A minibinder against a DUF1488 family protein from Paraburkholderia

A methionine on one of the target's strands is the landmark of this site. In the starting design, a 92-residue minibinder, side chains from two helices and the loop between them gather around it. The target is a DUF1488 family protein from Paraburkholderia, and the sequence used may be just one domain of it. All structures and binding effects described here are predicted by computer, and none is measured in a laboratory.

Target sequence: MQDAFDIADPRDDDRGGYLNFTIHDGTATIPGRISASAMRILMDATNYSPVEVFQANKMRIRSAAYKSRRQNPTLAMVMLGTVDFS

Starting binder: MSKLKKMLKKILKFLIKMGKEKVAKKLYSNVKEIYKENKEELERFTFKEIAELLEPEIKEAFEEVGEEKEEDIEKAIKELRKIMKEEEKAAA

This is the structural model for those sequences.
């Protein structure tokens, strides 16, 4: 665990629209979101729950979240959309 | 004008016409904060993704001001989806 960047705690709160998760970036803890449209891209024609899709695609989501944080290191929240997985 | 601002403006106007000015004010405040900090990300979202962002925020705004009639929330969400489709057509 040399890299202090990780994602965790996907939450499906039944409001729809997006999946919330947590980003650990060194000492910082930052909220993250993935749009429902982006989650459908990751689902790859399976019938998994949003949380299961997150866990099955953790490497791709982590990579997208990392890229966003690196490009804009002052972000208070990372918001991932279809453009991040296309 | 960003997709978020276009859609937000229209849904706020609808909420005010419904007599839900407190909900509109709360929604505006919450979304303004998100936009201020995530402008670049939100500018790359589709109209559908903007609707996906706004839907839970509308629900939250109704709950936060204590206006939790399901009928009113459903009406607002239907209008949001209508606005989304209209904006998609206009951009096509």
């Amino acid at each position: 665990m040399q890299d202090a960047f990780d994602i965790a705690d996907p939450r499906d709160d039944d409001r729809g629209g997006y999946l919330n998760f947590t980003i650990h970036d060194g000492t910082a803890t930052i909220p993250g979101r993935i749009s429902a449209s982006a989650m459908r891209i990751l689902m790859d024609a399976t019938n998994y729950s949003p949380v299961e899709v997150f866990q099955a695609n953790k490497m791709r989501i982590r990579s997208a979240a990392y890229k966003s944080r690196r490009q804009n290191p002052t972000l208070a929240m990372v918001m991932l959309g279809t453009v991040d997985f296309s | 004008m960003s997709k978020l601002k276009k859609m937000l403006k229209k849904i706020l106007k609808f909420l005010i016409k419904m007599g839900k000015e407190k909900v509109a004010k709360k929604l505006y405040s919450n979304v303004k904060e998100i936009y201020k900090e995530n402008k670049e990300e939100l500018e790359r979202f589709t109209f559908k993704e903007i609707a996906e962002l706004l839907e839970p925020e509308i629900k939250e705004a109704f709950e936060e001001v204590g206006e939790e009639k399901e009928e009113d929330i459903e009406k607002a969400i239907k209008e949001l989806r209508k606005i989304m489709k209209e904006e998609e057509k206009a951009a096509a």

The methionine is the target's M79. The binder's second helix runs beside it, while the third passes the target's S37 and R40 and reaches a loop bearing R15. Each round edits the parent sequence, meaning the best design so far, and is judged against it.

Round 1. The edit is E52Y, in the binder's third helix. E52 rests against the target's G17, A36 and S37, hydrogen bonds to the backbone and side chain of S37, and forms a salt bridge with R40. There is reason to expect that E52Y makes binding much weaker. The variant cannot be placed reliably on the target, so its contacts are unknown. Tyrosine is bulky and uncharged, and probably cannot stand in for a carboxylate among these polar partners. The parent sequence is kept.

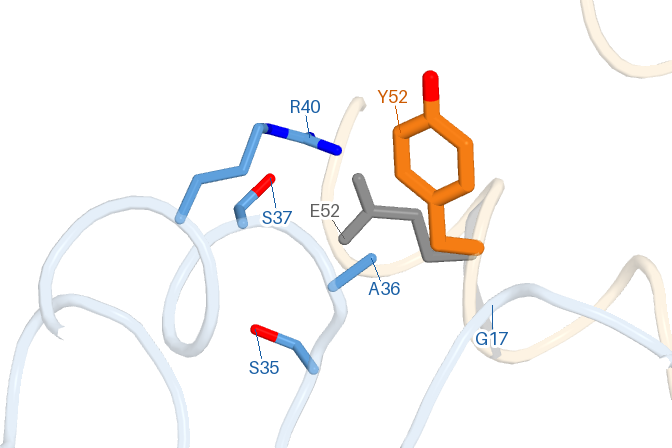
E52Y laid onto the parent's pose near the target's G17, S37 and R40, with the old side chain gray, the new one orange and target residues blue. In every panel, a dashed line is a polar contact in that particular model; the text follows the consensus of the predictions, so the two can differ.

Round 2. E52Q replaces the same glutamate, the partner of the target's S37 and R40, with its amide counterpart. Binding is evaluated for this edit, and the prediction is that it hurts badly. Again no dependable bound structure emerges, and E52 stays. Glutamine has nearly the same shape and can still hydrogen bond, which suggests that the negative charge itself matters here.

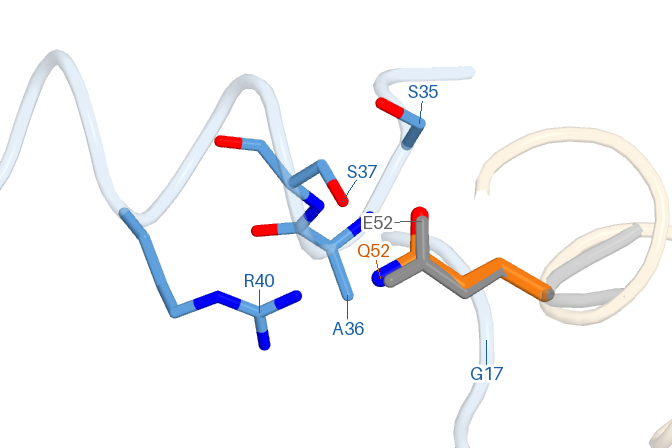
E52Q laid onto the parent's pose, with the target's G17, S35, A36, S37 and R40.

Round 3. The binder is changed by E63Q, farther along the third helix, where E63 forms a salt bridge with the target's R15. What follows for predicted binding is no net effect. Q63 hydrogen bonds to the same arginine, so a neutral polar partner seems sufficient at this end of the interface. The same substitution can evidently have very different costs at different positions. The edit is not carried forward.

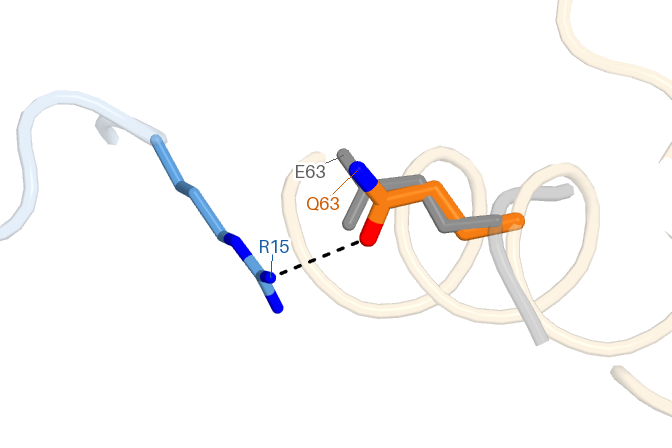
E63Q beside the target's R15.

Round 4. L42E and E57Y are made together. L42, in the second helix, lies against the target's M79, and E57, in the third, forms a salt bridge with the target's R33. There is reason to expect that the pair weakens binding severely. The model gives no trustworthy arrangement of the complex. A charge beside the nonpolar methionine could be costly, as could trading a salt bridge for a large ring, but the two effects cannot be separated. Both edits are dropped.

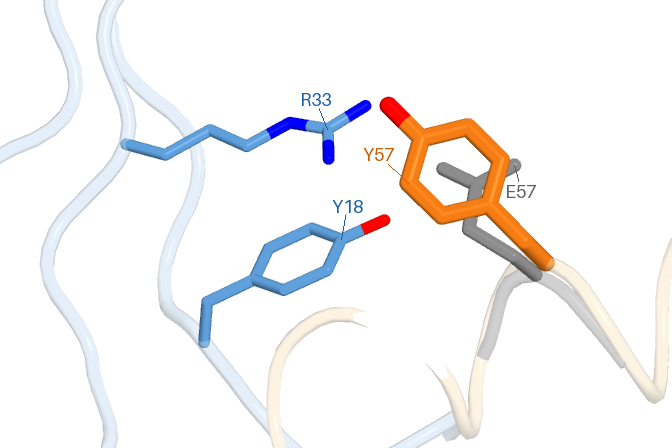
E57Y laid onto the parent's pose near the target's Y18 and R33.

Round 5. K48E reverses a charge in the third helix, where K48 sits close to the target's R40, also positive. Binding is evaluated for K48E, which is predicted to help. E48 forms a salt bridge with R40. The likely explanation is that a repulsion becomes an attraction, with E48 joining E52 around the arginine. This variant becomes the parent sequence.

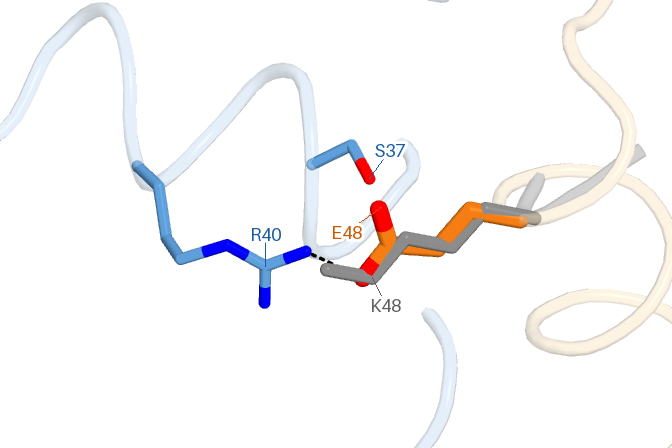
K48E with the target's S37 and R40.

Round 6. The binder is changed by L42H and E52L. L42 touches the target's M79, while E52 bonds to the target's S37 and R40. What follows for predicted binding is severe impairment. Where the variant would sit is uncertain. Leucine offers neither charge nor hydrogen bonds at position 52, which could be enough to explain the result, so little can be concluded about histidine at 42. Neither edit is kept.

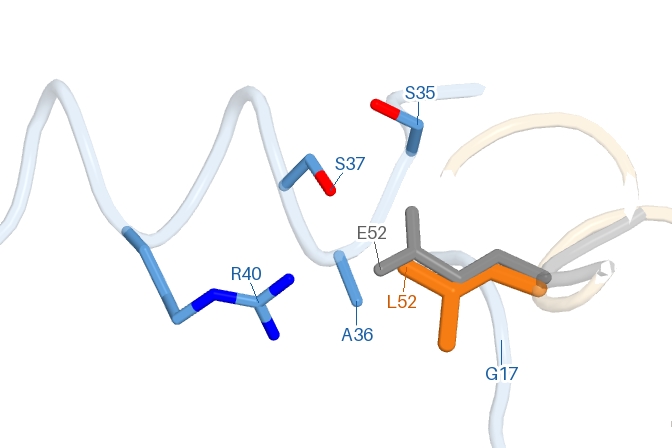
E52L laid onto the parent's pose near the target's G17, A36, S37 and R40.

Round 7. E52V puts a small, branched side chain in place of the glutamate that spans the target's G17, A36, S37 and R40. There is reason to expect that it makes binding far weaker. No convincing complex is predicted, and the parent sequence stands. Aromatic, amide and aliphatic replacements have all fared poorly, and the simplest inference is that they share one defect, the missing carboxylate.

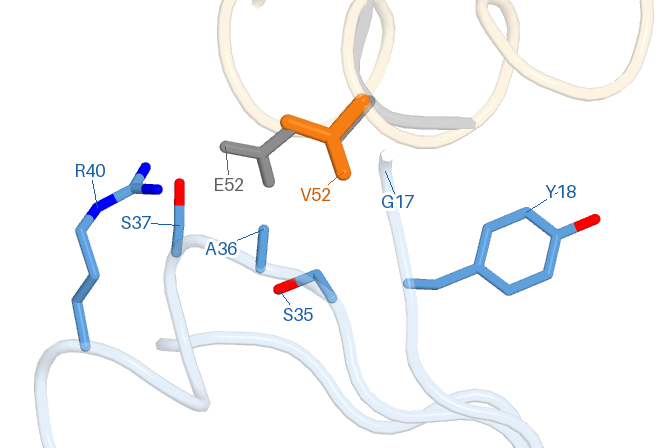
E52V laid onto the parent's pose near the target's G17, Y18, S37 and R40.

Round 8. I34V shortens a second-helix residue that leans on the target's M79. Binding is evaluated for I34V, which in the prediction neither helps nor hurts. V34 still reaches M79. Elsewhere, the binder's N38 loses its hydrogen bond to the backbone of the target's M77, and the binder's E41 loses touch with the target's V78, at no evident cost. A slightly smaller nonpolar group seems adequate here, but I34 is retained.

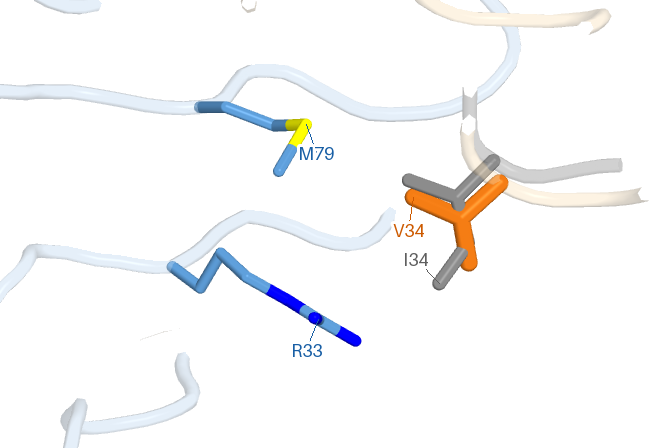
I34V with the target's R33 and M79.

Round 9. The binder is changed by R44I, in the second helix. R44 lies along the target's V83 and forms a salt bridge with the target's D84. What follows is a large predicted impairment of binding. The variant has no well-defined position on the target. Arginine supplies both a long hydrocarbon stem for the valine and a charged tip for the aspartate, whereas isoleucine is shorter and can offer only nonpolar contact. That difference probably accounts for the loss, and R44 stays.

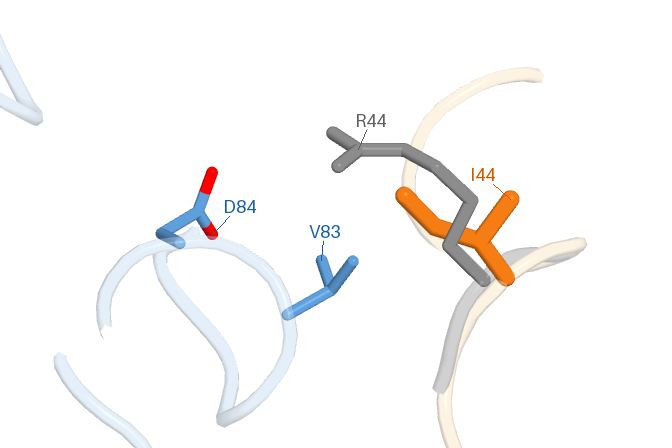
R44I beside the target's V83 and D84.

Round 10. E55Q alters a third-helix glutamate that only grazes the target's R15. There is reason to expect that the edit makes binding neither stronger nor weaker. Q55 gains a hydrogen bond to the backbone of R15. Such a bond may do little more than replace one to water, so a new contact need not mean a gain. The parent sequence is unchanged.

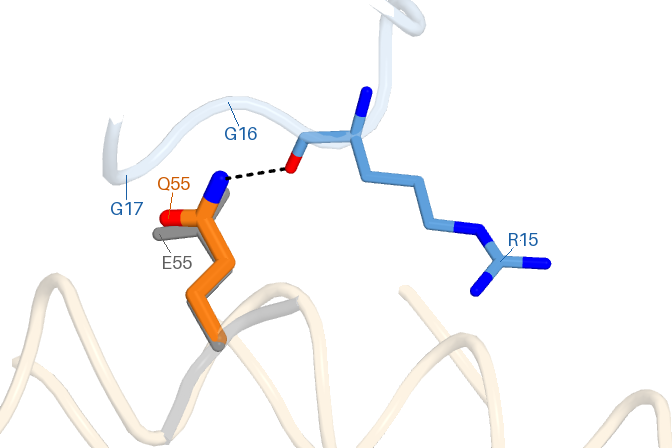
E55Q near the target's R15, G16 and G17.

Round 11. The edit is E60F, in the third helix, where E60 forms a salt bridge with the target's R15. Binding is evaluated for E60F, which is predicted to hurt a great deal. The bound arrangement becomes unreliable, leaving no contacts to inspect. The edit removes a charge and adds a rigid ring at once, so the lost salt bridge need not be the cause, and the ring may simply fit poorly beside R15. It is not adopted.

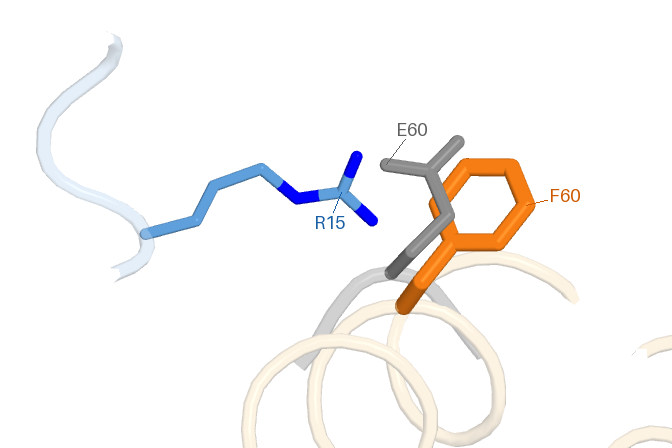
E60F beside the target's R15.

Round 12. The binder is changed by L53N, in the third helix. In the current parent sequence, L53 makes only glancing contact with the target's Y18, R33 and M79. What follows for predicted binding is enhancement. N53 hydrogen bonds to R33. The binder's P56 also gains contact with the target's G17, while the binder's E41 slips away from the target's L75 and V78. A small polar group with a partner plausibly suits this spot better than a loosely fitted leucine. L53N joins K48E in the parent sequence.

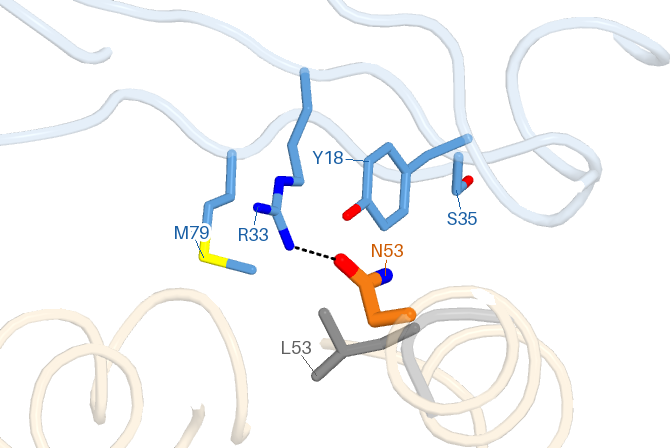
L53N among the target's Y18, R33, S35 and M79.

Round 13. E41Q and E60V are made together. E41, in the second helix, now just brushes the target's M79, while E60 lies against the target's R15 and forms a salt bridge with it. There is reason to expect that the pair makes binding stronger. Q41 settles against the target's L75, V78 and M79 and hydrogen bonds to the backbone of M77 and M79. An amide can both donate and accept hydrogen bonds, which may suit an exposed strand edge. V60 keeps the contact with R15 without the salt bridge, suggesting that bulk was the difficulty with phenylalanine. Neither edit is tested alone, so the gain belongs to the pair, and both are carried forward.

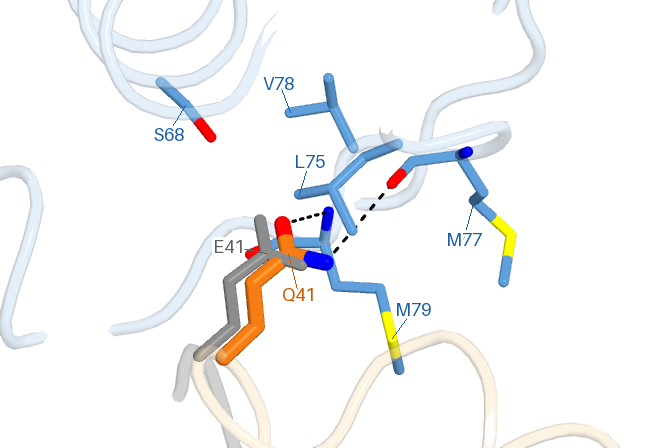
E41Q with the target's S68, L75, M77, V78 and M79.

Round 14. F45K changes the loop between the binder's second and third helices, where F45 covers the target's M79, L80 and G81. Binding is evaluated for F45K, and the edit is predicted to hurt greatly. K45 still touches M79 and G81 and adds a hydrogen bond to the backbone of M79, but no longer contacts L80. A thin, charged chain probably cannot replace a broad nonpolar ring on this surface, even with the added bond. F45 remains.

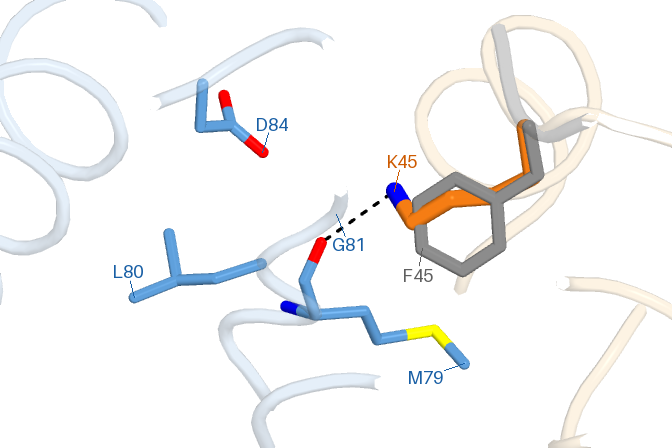
F45K with the target's M79, L80, G81 and D84.

Round 15. The binder is changed by P56V, in the third helix, where P56 nestles against the target's R15, G16, G17 and Y18. What follows for binding, as modelled, is no net effect. V56 keeps these contacts except the one with G16. A compact nonpolar side chain seems to be enough, with no special need for the proline ring. The parent sequence keeps P56.

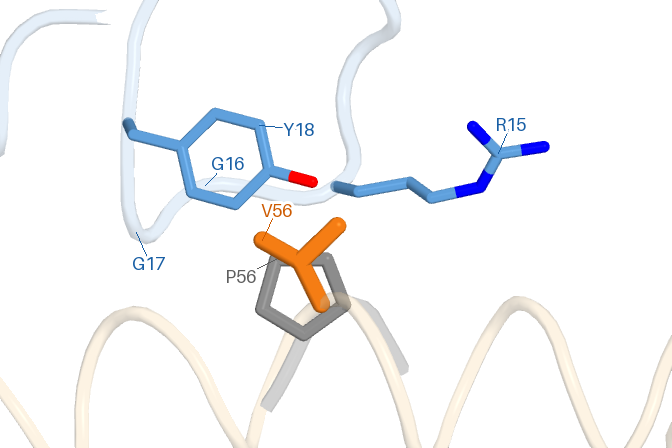
P56V against the target's R15, G16, G17 and Y18.

Round 16. E40K is combined with P56V. The binder's E40, in the second helix, is only fleetingly near the target's N72, and P56 sits against the target's R15 to Y18. There is reason to expect that the pair leaves binding about where it is. K40 has no lasting contact with the target, and V56 again touches R15, G17 and Y18. Since P56V alone makes little difference, the charge reversal probably does too, as fits a position at the margin of the interface. Neither edit is kept.

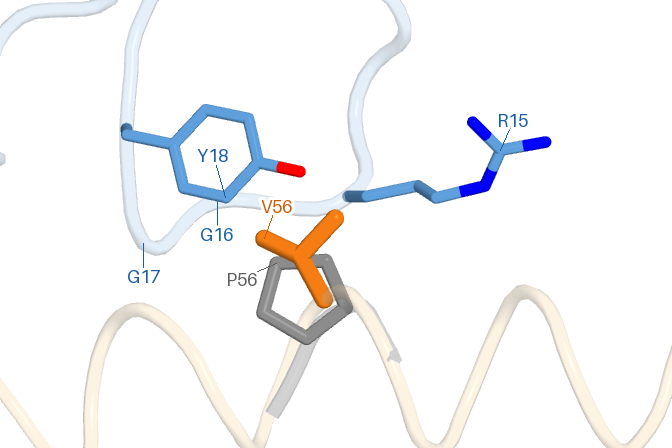
P56V, made together with E40K, against the target's R15, G16, G17 and Y18.

The best design overall comes from round 13 and carries E41Q, K48E, L53N and E60V. It is predicted to bind far better than the starting design, and its interface is modelled with confidence.

Final binder: MSKLKKMLKKILKFLIKMGKEKVAKKLYSNVKEIYKENKEQLERFTFEEIAENLEPEIKVAFEEVGEEKEEDIEKAIKELRKIMKEEEKAAA

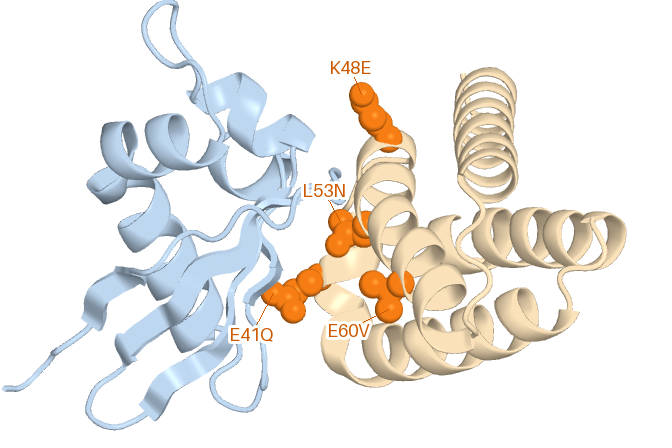
The whole final complex, with the target pale blue, the binder pale orange and the side chains that differ from the start as orange spheres.

The predictions favor a binder that meets the target's R40 with negative charge, from glutamates at 48 and 52, the latter also bonding to S37. They favor a broad nonpolar side chain at binder position 45, as phenylalanine provides over the target's M79 to G81, and a long positive one at 44, as arginine provides for the target's V83 and D84. The binder's L42 against M79 and E49 bonding to the target's S35 and T82 also belong to the modelled interface, although L42 is never edited alone and E49 not at all.

Around these positions, the predictions favor asparagine at 53 for the target's R33, and glutamine at 41 along the target's strand together with valine at 60 beside R15. Compact nonpolar residues serve at 34 and 56, and either glutamate or glutamine at 55 and 63. The choices to avoid are an uncharged residue at 52, a positive charge at 48, isoleucine at 44, lysine at 45 and a bulky ring at 60.